# Design review of a minibinder against a Paraburkholderia MarR regulator

The target was a DNA-binding MarR family transcriptional regulator from Paraburkholderia.

Target sequence: MHQIAVRTDQLADAKTLGQTYLLALRGMKNLGKRLEDAFRPTGLSVLQFCIMTMLLDDSAPTVKDIATACQLEMSRVSDQVSLLARGRLIATSAPPEDRRIRRVALTEIGLNSVLQALVSWQALDVELANIFSEGAFCELAAQSSPASVRRYAGNSDRSHA

Starting binder sequence: MKKKKLTKEELRKKFKNIAKQADELIKYAKETGGGDEETIKILENFRKYAENMAEVIDYLDADEAEEQIIHLQAIYILKKKEIEAKVKKQ

In silico complex, binder last:
């Protein structure tokens, strides 16, 4: 039979991992739903909105520039650019010296759409503090089991906190 | 037709990169005055959330985790633009 100290360490690690999993799972559901609800009236996905905000400064970035900034594969960004172009929210162009380069700019319709969607972003931004804070975790704990991070941590040997 | 699906290790690395980006943005905001206390707290919690995602990635659905990467990266880019704009107005 293993020592009680070894079993106690395994239980503490399991509780810590379980709490981290609950934070991650609830954050995924909460953030995804809040973002989708906020942007649904705009007709834009979160990624489409983000791409379009990159176009506000008239830099006419390439698809490669956008993909680098988003840390996404070019194919993922290219698909979104194609969808936005079909919706006439952006226009693409190719310089004469290299037709494989696709520069992206907002159309007038696209500019109006992204400016309206900024209102939804500003409203959501107020909620980000709750989503990413320990307070958002406390709200989830009130709806479910008593898995409060502070109560769990408060039973351990803490010097000062 | 080529569909690339990210492995859990690739997803873990992306969440760690997001956390690193947030840490760098926090330092930038503090050094330049471009972020107030509320903004810095949001970014610190954002970083911790990304770290939590990386820690438990093996237990998460890969498609849902990839969607979260898109969401977090978009939020980071938007917050970075806000902070940079405030710095330019100084």
């Amino acid at each position: 039979m293993h020592q009680i100290a070894v079993r106690t360490d395994q239980l503490a690690d399991a509780k810590t991992l379980g709490q981290t999993y609950l934070l991650a799972l609830r954050g995924m559901k909460n953030l995804g739903k809040r973002l989708e609800d906020a942007f649904r009236p705009t007709g834009l996905s979160v990624l489409q909105f983000c791409i379009m905000t990159m176009l506000l400064d008239d830099s006419a970035p390439t698809v490669k520039d956008i993909a680098t900034a988003c840390q996404l594969e070019m194919s993922r960004v290219s698909d979104q650019v194609s969808l936005l172009a079909r919706g006439r929210l952006i226009a693409t162009s190719a310089p004469p010296e290299d037709r494989r380069i696709r520069r992206v700019a907002l159309t007038e319709i696209g500019l109006n759409s992204v400016l309206q969607a900024l209102v939804s972003w500003q409203a959501l931004d107020v909620e980000l503090a709750n989503i990413f804070s320990e307070g958002a975790f406390c709200e989830l704990a009130a709806q479910s089991s008593p898995a409060s991070v502070r109560r769990y941590a408060g039973n351990s040997d803490r010097s000062h906190a | 037709m080529k569909k690339k699906k990210l492995t859990k290790e690739e997803l873990r690395k992306k969440f760690k990169n997001i956390a690193k980006q947030a840490d760098e943005l926090i330092k930038y905001a503090k050094e330049t005055g471009g972020g107030d206390e509320e903004t810095i707290k949001i970014l610190e919690n954002f970083r911790k959330y990304a770290e939590n995602m990386a820690e438990v990635i093996d237990y998460l659905d890969a498609d849902e985790a990839e969607e979260q990467i898109i969401h977090l990266q978009a939020i980071y880019i938007l917050k970075k633009k806000e902070i940079e704009a405030k710095v330019k107005k100084q």

All structures and changes in binding came from a computational model that assessed predicted interfaces, and none was measured.

## Round 1: I to V at position 42, I to K at position 75

With V42 and K75, the binder was predicted to bind far worse than the starting design, which remained the reference. I42, on binder helix 2, had touched target L128 and A129, while I75, on helix 3, had sat among target L31, W121, L128 and F132. The variant could not be placed reliably. Burying a charge among those hydrophobic residues was the likely problem, although neither substitution was tested alone.

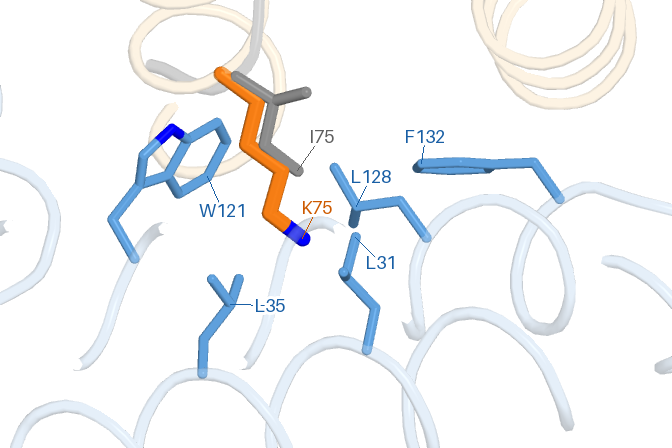
I to K at position 75, with the variant overlaid on the reference pose, the old side chain gray, the new one orange and target L31, L35, W121, L128 and F132 blue. Dashes in these pictures mark polar contacts in a single prediction; the text follows the consensus of the predictions, so the two can differ.

## Round 2: Q to N at position 73, A to I at position 74

These helix 3 substitutions were predicted to be harmless but were not kept. The shorter N73 hydrogen bonded to the backbone of target C70 instead of A69. I74 reached beyond target C50 to F49 and T53, while binder I77 lost C50, suggesting that the added bulk mostly redistributed the packing.

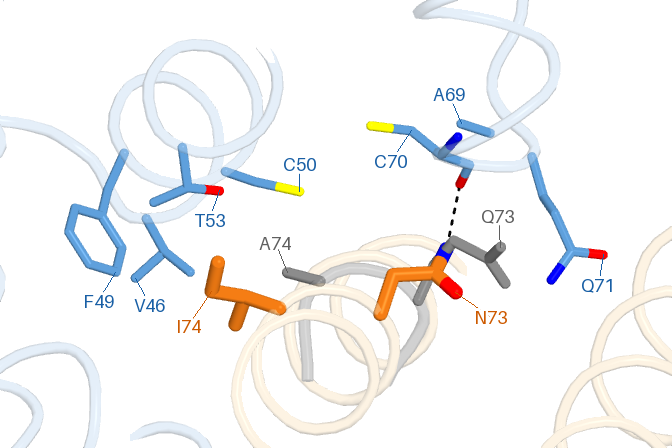
Q to N at position 73 and A to I at position 74, beside target F49, C50, T53, A69 and C70.

## Round 3: N to G at position 45, L to M at position 78

The G45 and M78 variant scored level with the reference and was set aside. Glycine gave up the hydrogen bond from binder N45 to the backbone of target F132, which therefore seemed dispensable. Methionine, hydrophobic like leucine, preserved contact with target F49, T53 and W121.

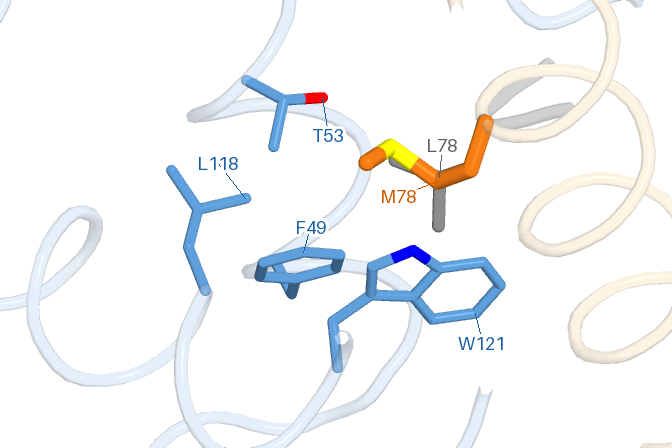
L to M at position 78, with target F49, T53, L118 and W121.

## Round 4: L to Y at position 78, E to H at position 82

Y78 and H82 brought neither a predicted gain nor a loss, and the reference stood. The larger tyrosine kept target W121 but exchanged F49 and T53 for L118 and D125. Replacing E82 removed both a hydrogen bond to target W121 and a negative charge near target D125, effects that may have cancelled.

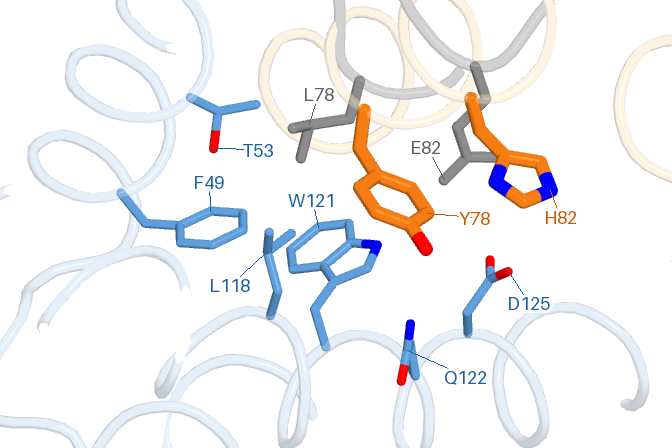
L to Y at position 78 and E to H at position 82, near target F49, T53, L118, W121 and D125.

## Round 5: F to E at position 46, L to V at position 72

The design with E46 and V72 was a far poorer predicted binder and was dropped. Binder F46 and L72 had converged on target F132 from separate helices, and no dependable pose emerged without them. Adding a charge and shortening a neighbour may have disrupted that hydrophobic cluster, or the binder's own fold.

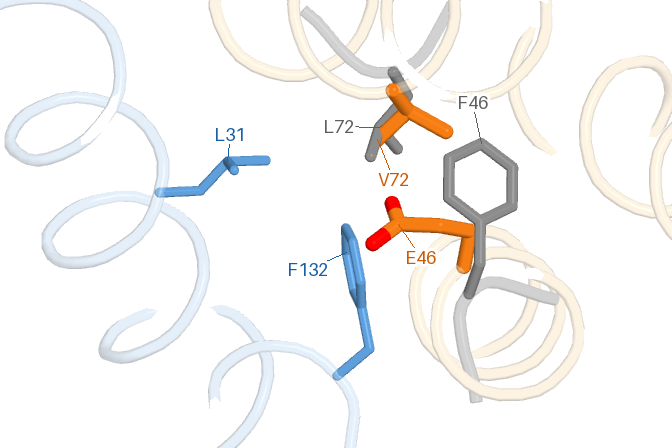
F to E at position 46 and L to V at position 72, overlaid on the reference pose beside target L31 and F132.

## Round 6: M to R at position 53, Q to N at position 68

R53 and N68 left predicted binding about the same and were not adopted. Arginine's long stem appeared to stand in for methionine against target A24 and M28, and it added a hydrogen bond to the A24 backbone. The shorter N68 still touched target M28 but no longer bonded to its backbone.

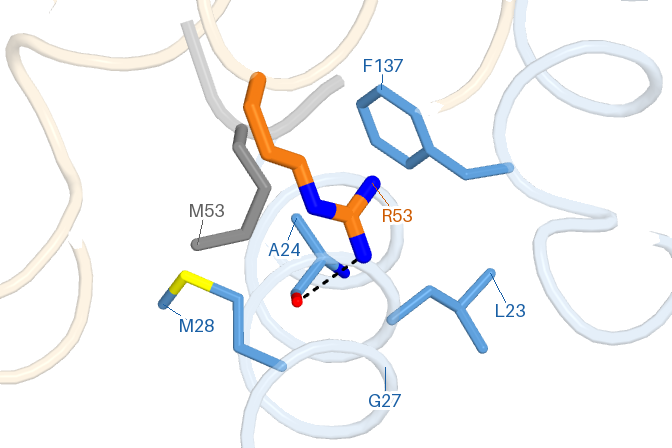
M to R at position 53, with target A24, G27 and M28.

## Round 7: V to I at position 56, I to L at position 77

This conservative pair scored alongside the reference, which stayed in place. V56 had rested against target T20 and Y21, whereas I56 only grazed T20 and A24. L77 retained target C50 but lost M54 and C70. The thinner contacts did not explain the unchanged result.

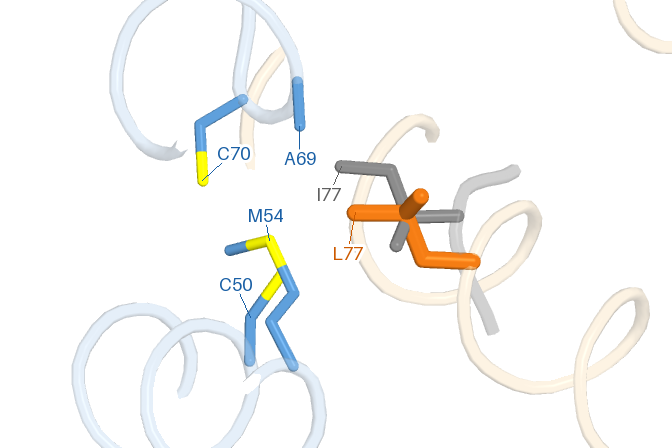
I to L at position 77, among target C50, M54, A69 and C70.

## Round 8: E to D at position 55, E to G at position 66

D55 and G66 were predicted to be harmless and went no further. Position 55 was peripheral with either acid. Glycine removed the salt bridge from E66 to target R76, but neighbouring binder E67 took it over, probably compensating.

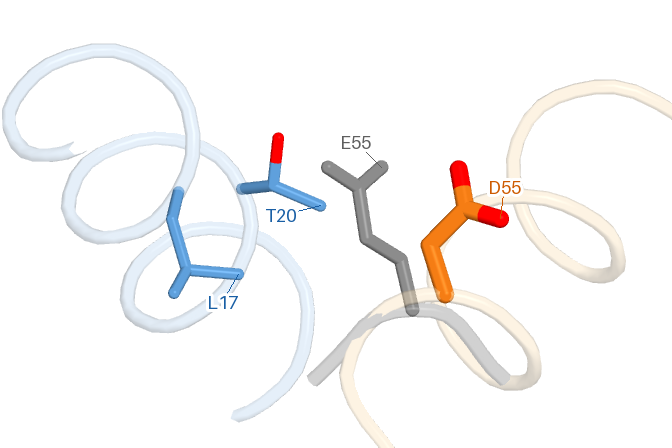
E to D at position 55, near target L17 and T20.

## Round 9: L to K at position 6, V to Y at position 56

With K6 and Y56, the design was an equivalent predicted binder and was not retained. K6, in a loop, formed a salt bridge with target E73. Y56 left target Y21 to reach P146 and hydrogen bond to the S144 backbone. Helix 2 lost other contacts with target T20, A24 and G27, possibly offsetting these additions.

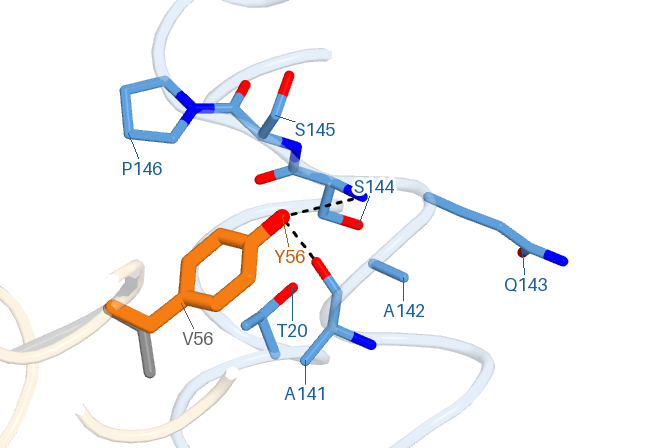
V to Y at position 56, with the old binder overlaid on the new pose beside target T20, S144 and P146.

## Round 10: Q to H at position 68, L to I at position 78

H68 and I78 gave a predicted gain, and both entered the reference. Histidine lacked glutamine's hydrogen bond to the target M28 backbone but lay against both M28 and L31, so a ring may have suited this nonpolar patch. I78 kept leucine's partners, and binder K14 engaged target Q71 more closely. The gain could not be assigned to either substitution alone.

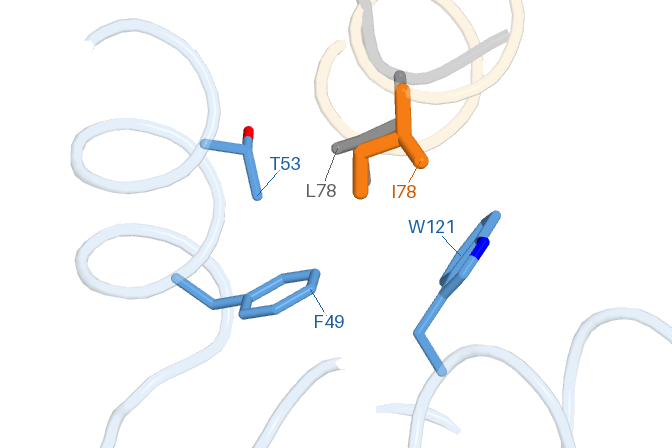
L to I at position 78, against target F49, T53 and W121.

## Round 11: Y to F at position 49, N to G at position 52

The F49 and G52 variant scored on a par with the new reference and was passed over. Without a hydroxyl, F49 lost the hydrogen bond to the target M28 backbone, but it made nonpolar contact with M28 and L140, perhaps an even trade. G52 only brushed target T20, where N52 had rested.

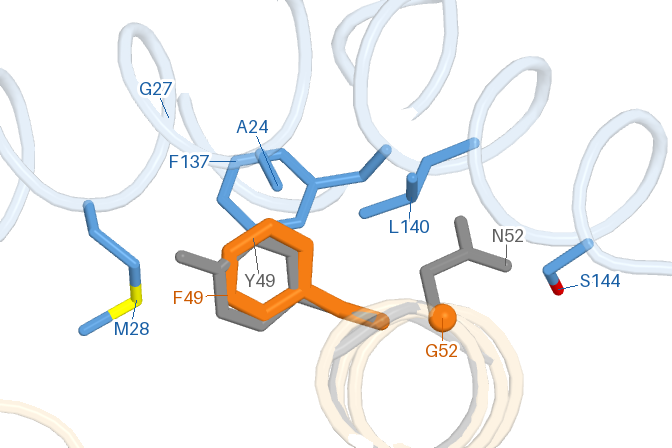
Y to F at position 49 and N to G at position 52, with the old binder overlaid on the new pose near target G27, M28, F137 and L140.

## Round 12: I to L at position 42, Y to F at position 49

L42 with F49 was predicted to bind no better or worse, leaving the reference unchanged. L42 kept target A129 and swapped F132 for L128. F49 again replaced its hydrogen bond with packing against target M28, reinforcing the impression that the hydroxyl was optional.

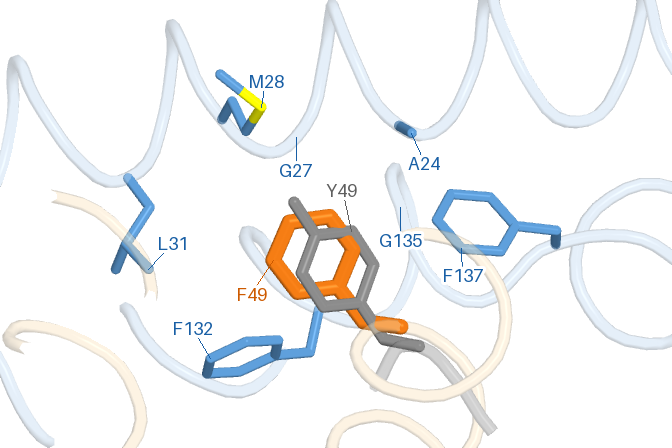
Y to F at position 49, with target G27, M28, F132, G135 and F137.

## Round 13: Y to F at position 49, V to L at position 56

F49 with L56 was predicted to be helpful, and both were carried forward. F49 lay among target A24, G27, M28 and F132, while L56 kept target Y21 and reached L25 instead of T20. Since the earlier F49 pairs had been neutral, leucine's reach toward L25 was a plausible but unproven cause. Neither isoleucine nor tyrosine at position 56 had made that contact.

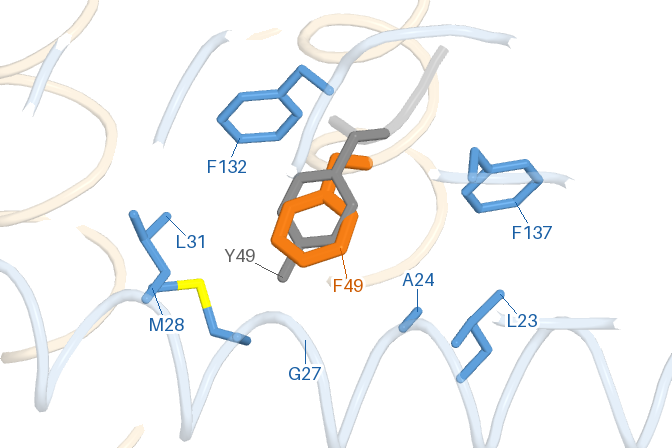
Y to F at position 49, among target A24, G27, M28 and F132.

## Round 14: H to L at position 71, I to V at position 75

The design with L71 and V75 scored about even and did not replace the reference. L71 lost histidine's hydrogen bond to target E36 and its contact with G32 and L35, while V75 still reached target L31 and W121. The pose shifted, bringing binder N45 and K48 against target A136, which may have compensated.

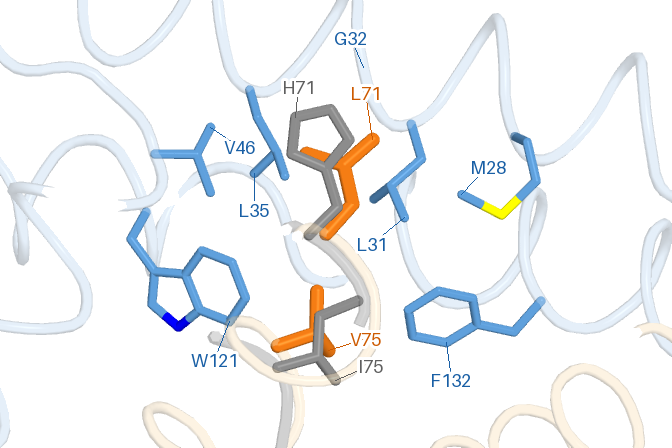
H to L at position 71 and I to V at position 75, with target M28, L31, L35, V46 and W121.

## Round 15: N to L at position 45, H to L at position 71

L45 and L71 produced a large predicted loss and were discarded. Both leucines touched the target, but the hydrogen bonds to its F132 backbone and E36 were gone, and binder L56 lost target L25. Each bond had been absent in an earlier neutral variant, so the cause may have been their joint loss, leucine at position 45, or L71 without V75.

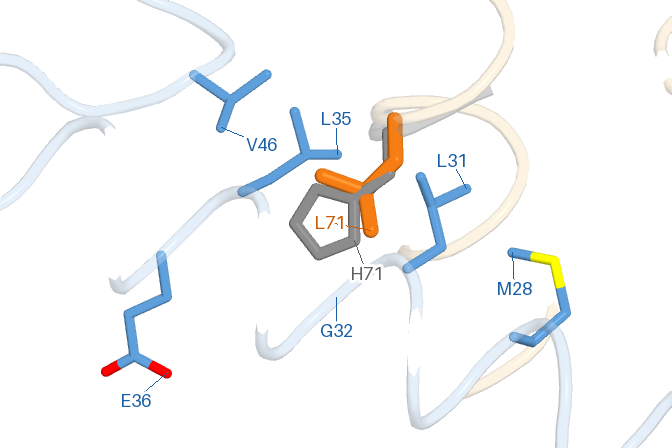
H to L at position 71, beside target G32, L35, E36 and V46.

## Round 16: M to L at position 53, I to L at position 75

The L53 and L75 variant scored far below the reference and was rejected. Binder positions 53 and 56 both lost target L25, and L75 lost target L35. Both replacements were hydrophobic, which pointed to side-chain shape. However, similar contacts had disappeared harmlessly in round 14, leaving the size of the drop unexplained.

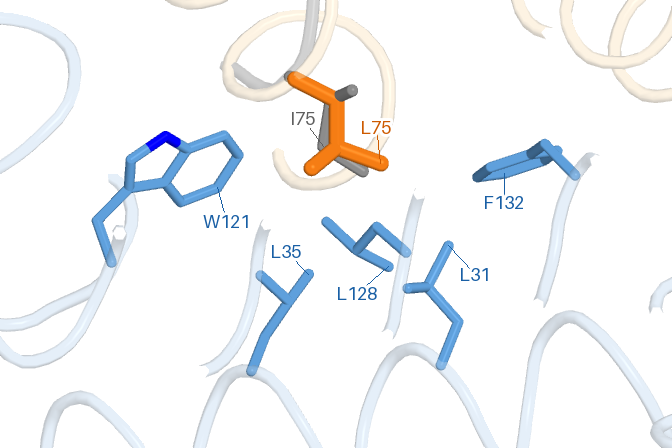
I to L at position 75, among target L31, L35, W121, L128 and F132.

## Round 17: I to L at position 42, F to V at position 46

L42 and V46 made a better predicted binder, which became the reference. Position 42 moved from target A129 to L128 and F132, while the small V46 only skimmed F132. Binder F49 gained target L31, and binder N45 lost its hydrogen bond. L42 had been part of a neutral pair in round 12, so removing the ring without adding a charge may have let the cluster repack, although V46 was never tested alone.

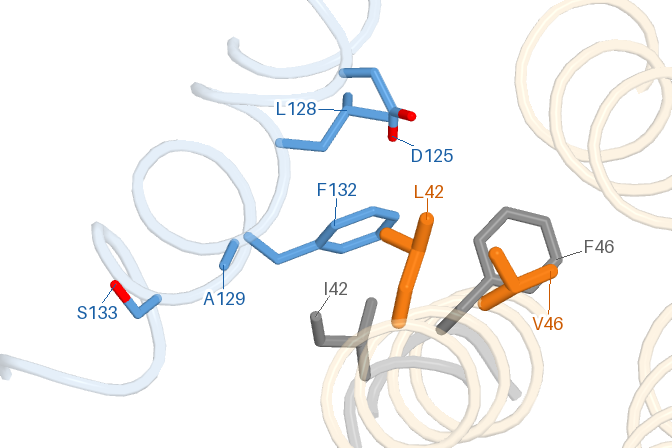
I to L at position 42 and F to V at position 46, near target L128, A129 and F132.

## The final design: L42, V46, F49, L56, H68 and I78

The best design combined the substitutions from rounds 10, 13 and 17. It was predicted to bind far better than the start, and its interface was modelled with confidence.

Final binder sequence: MKKKKLTKEELRKKFKNIAKQADELIKYAKETGGGDEETIKLLENVRKFAENMAELIDYLDADEAEEHIIHLQAIYIIKKKEIEAKVKKQ

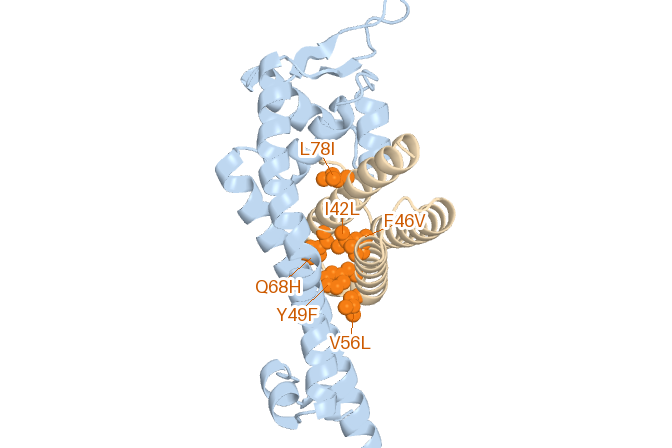
The final complex, with the target pale blue, the binder pale orange and side chains that differ from the start as orange spheres.

## What the predictions favored

The predictions favored a largely hydrophobic face on binder helices 2 and 3. On helix 2, aromatic F49, flexible M53 and aliphatic L56 covered the target helix from Y21 to L31, while L42, accompanied by a small nonpolar residue at position 46, met target L128 and F132. On helix 3, the H68 ring lay against target M28, and isoleucines at positions 75, 77 and 78 covered target L31, L35, F49, C50, M54 and W121. Position 78 accepted several hydrophobic or aromatic shapes, whereas position 75 fared well only with the beta-branched isoleucine or valine.

Polar contacts surrounded this face: binder K14 and Q73 with target Q71, binder H71 with target E36, binder E66 with target R76, and binder K79 with target D125. Individual hydrogen bonds and salt bridges were often exchangeable, and the predicted gains mostly accompanied rearranged nonpolar packing.

Because substitutions came in pairs, the warnings remained inferences. The predictions argued against charges at binder positions 46 and 75, against replacing both polar residues at positions 45 and 71 with leucine, and against treating leucine as a safe stand-in for M53 and I75 together.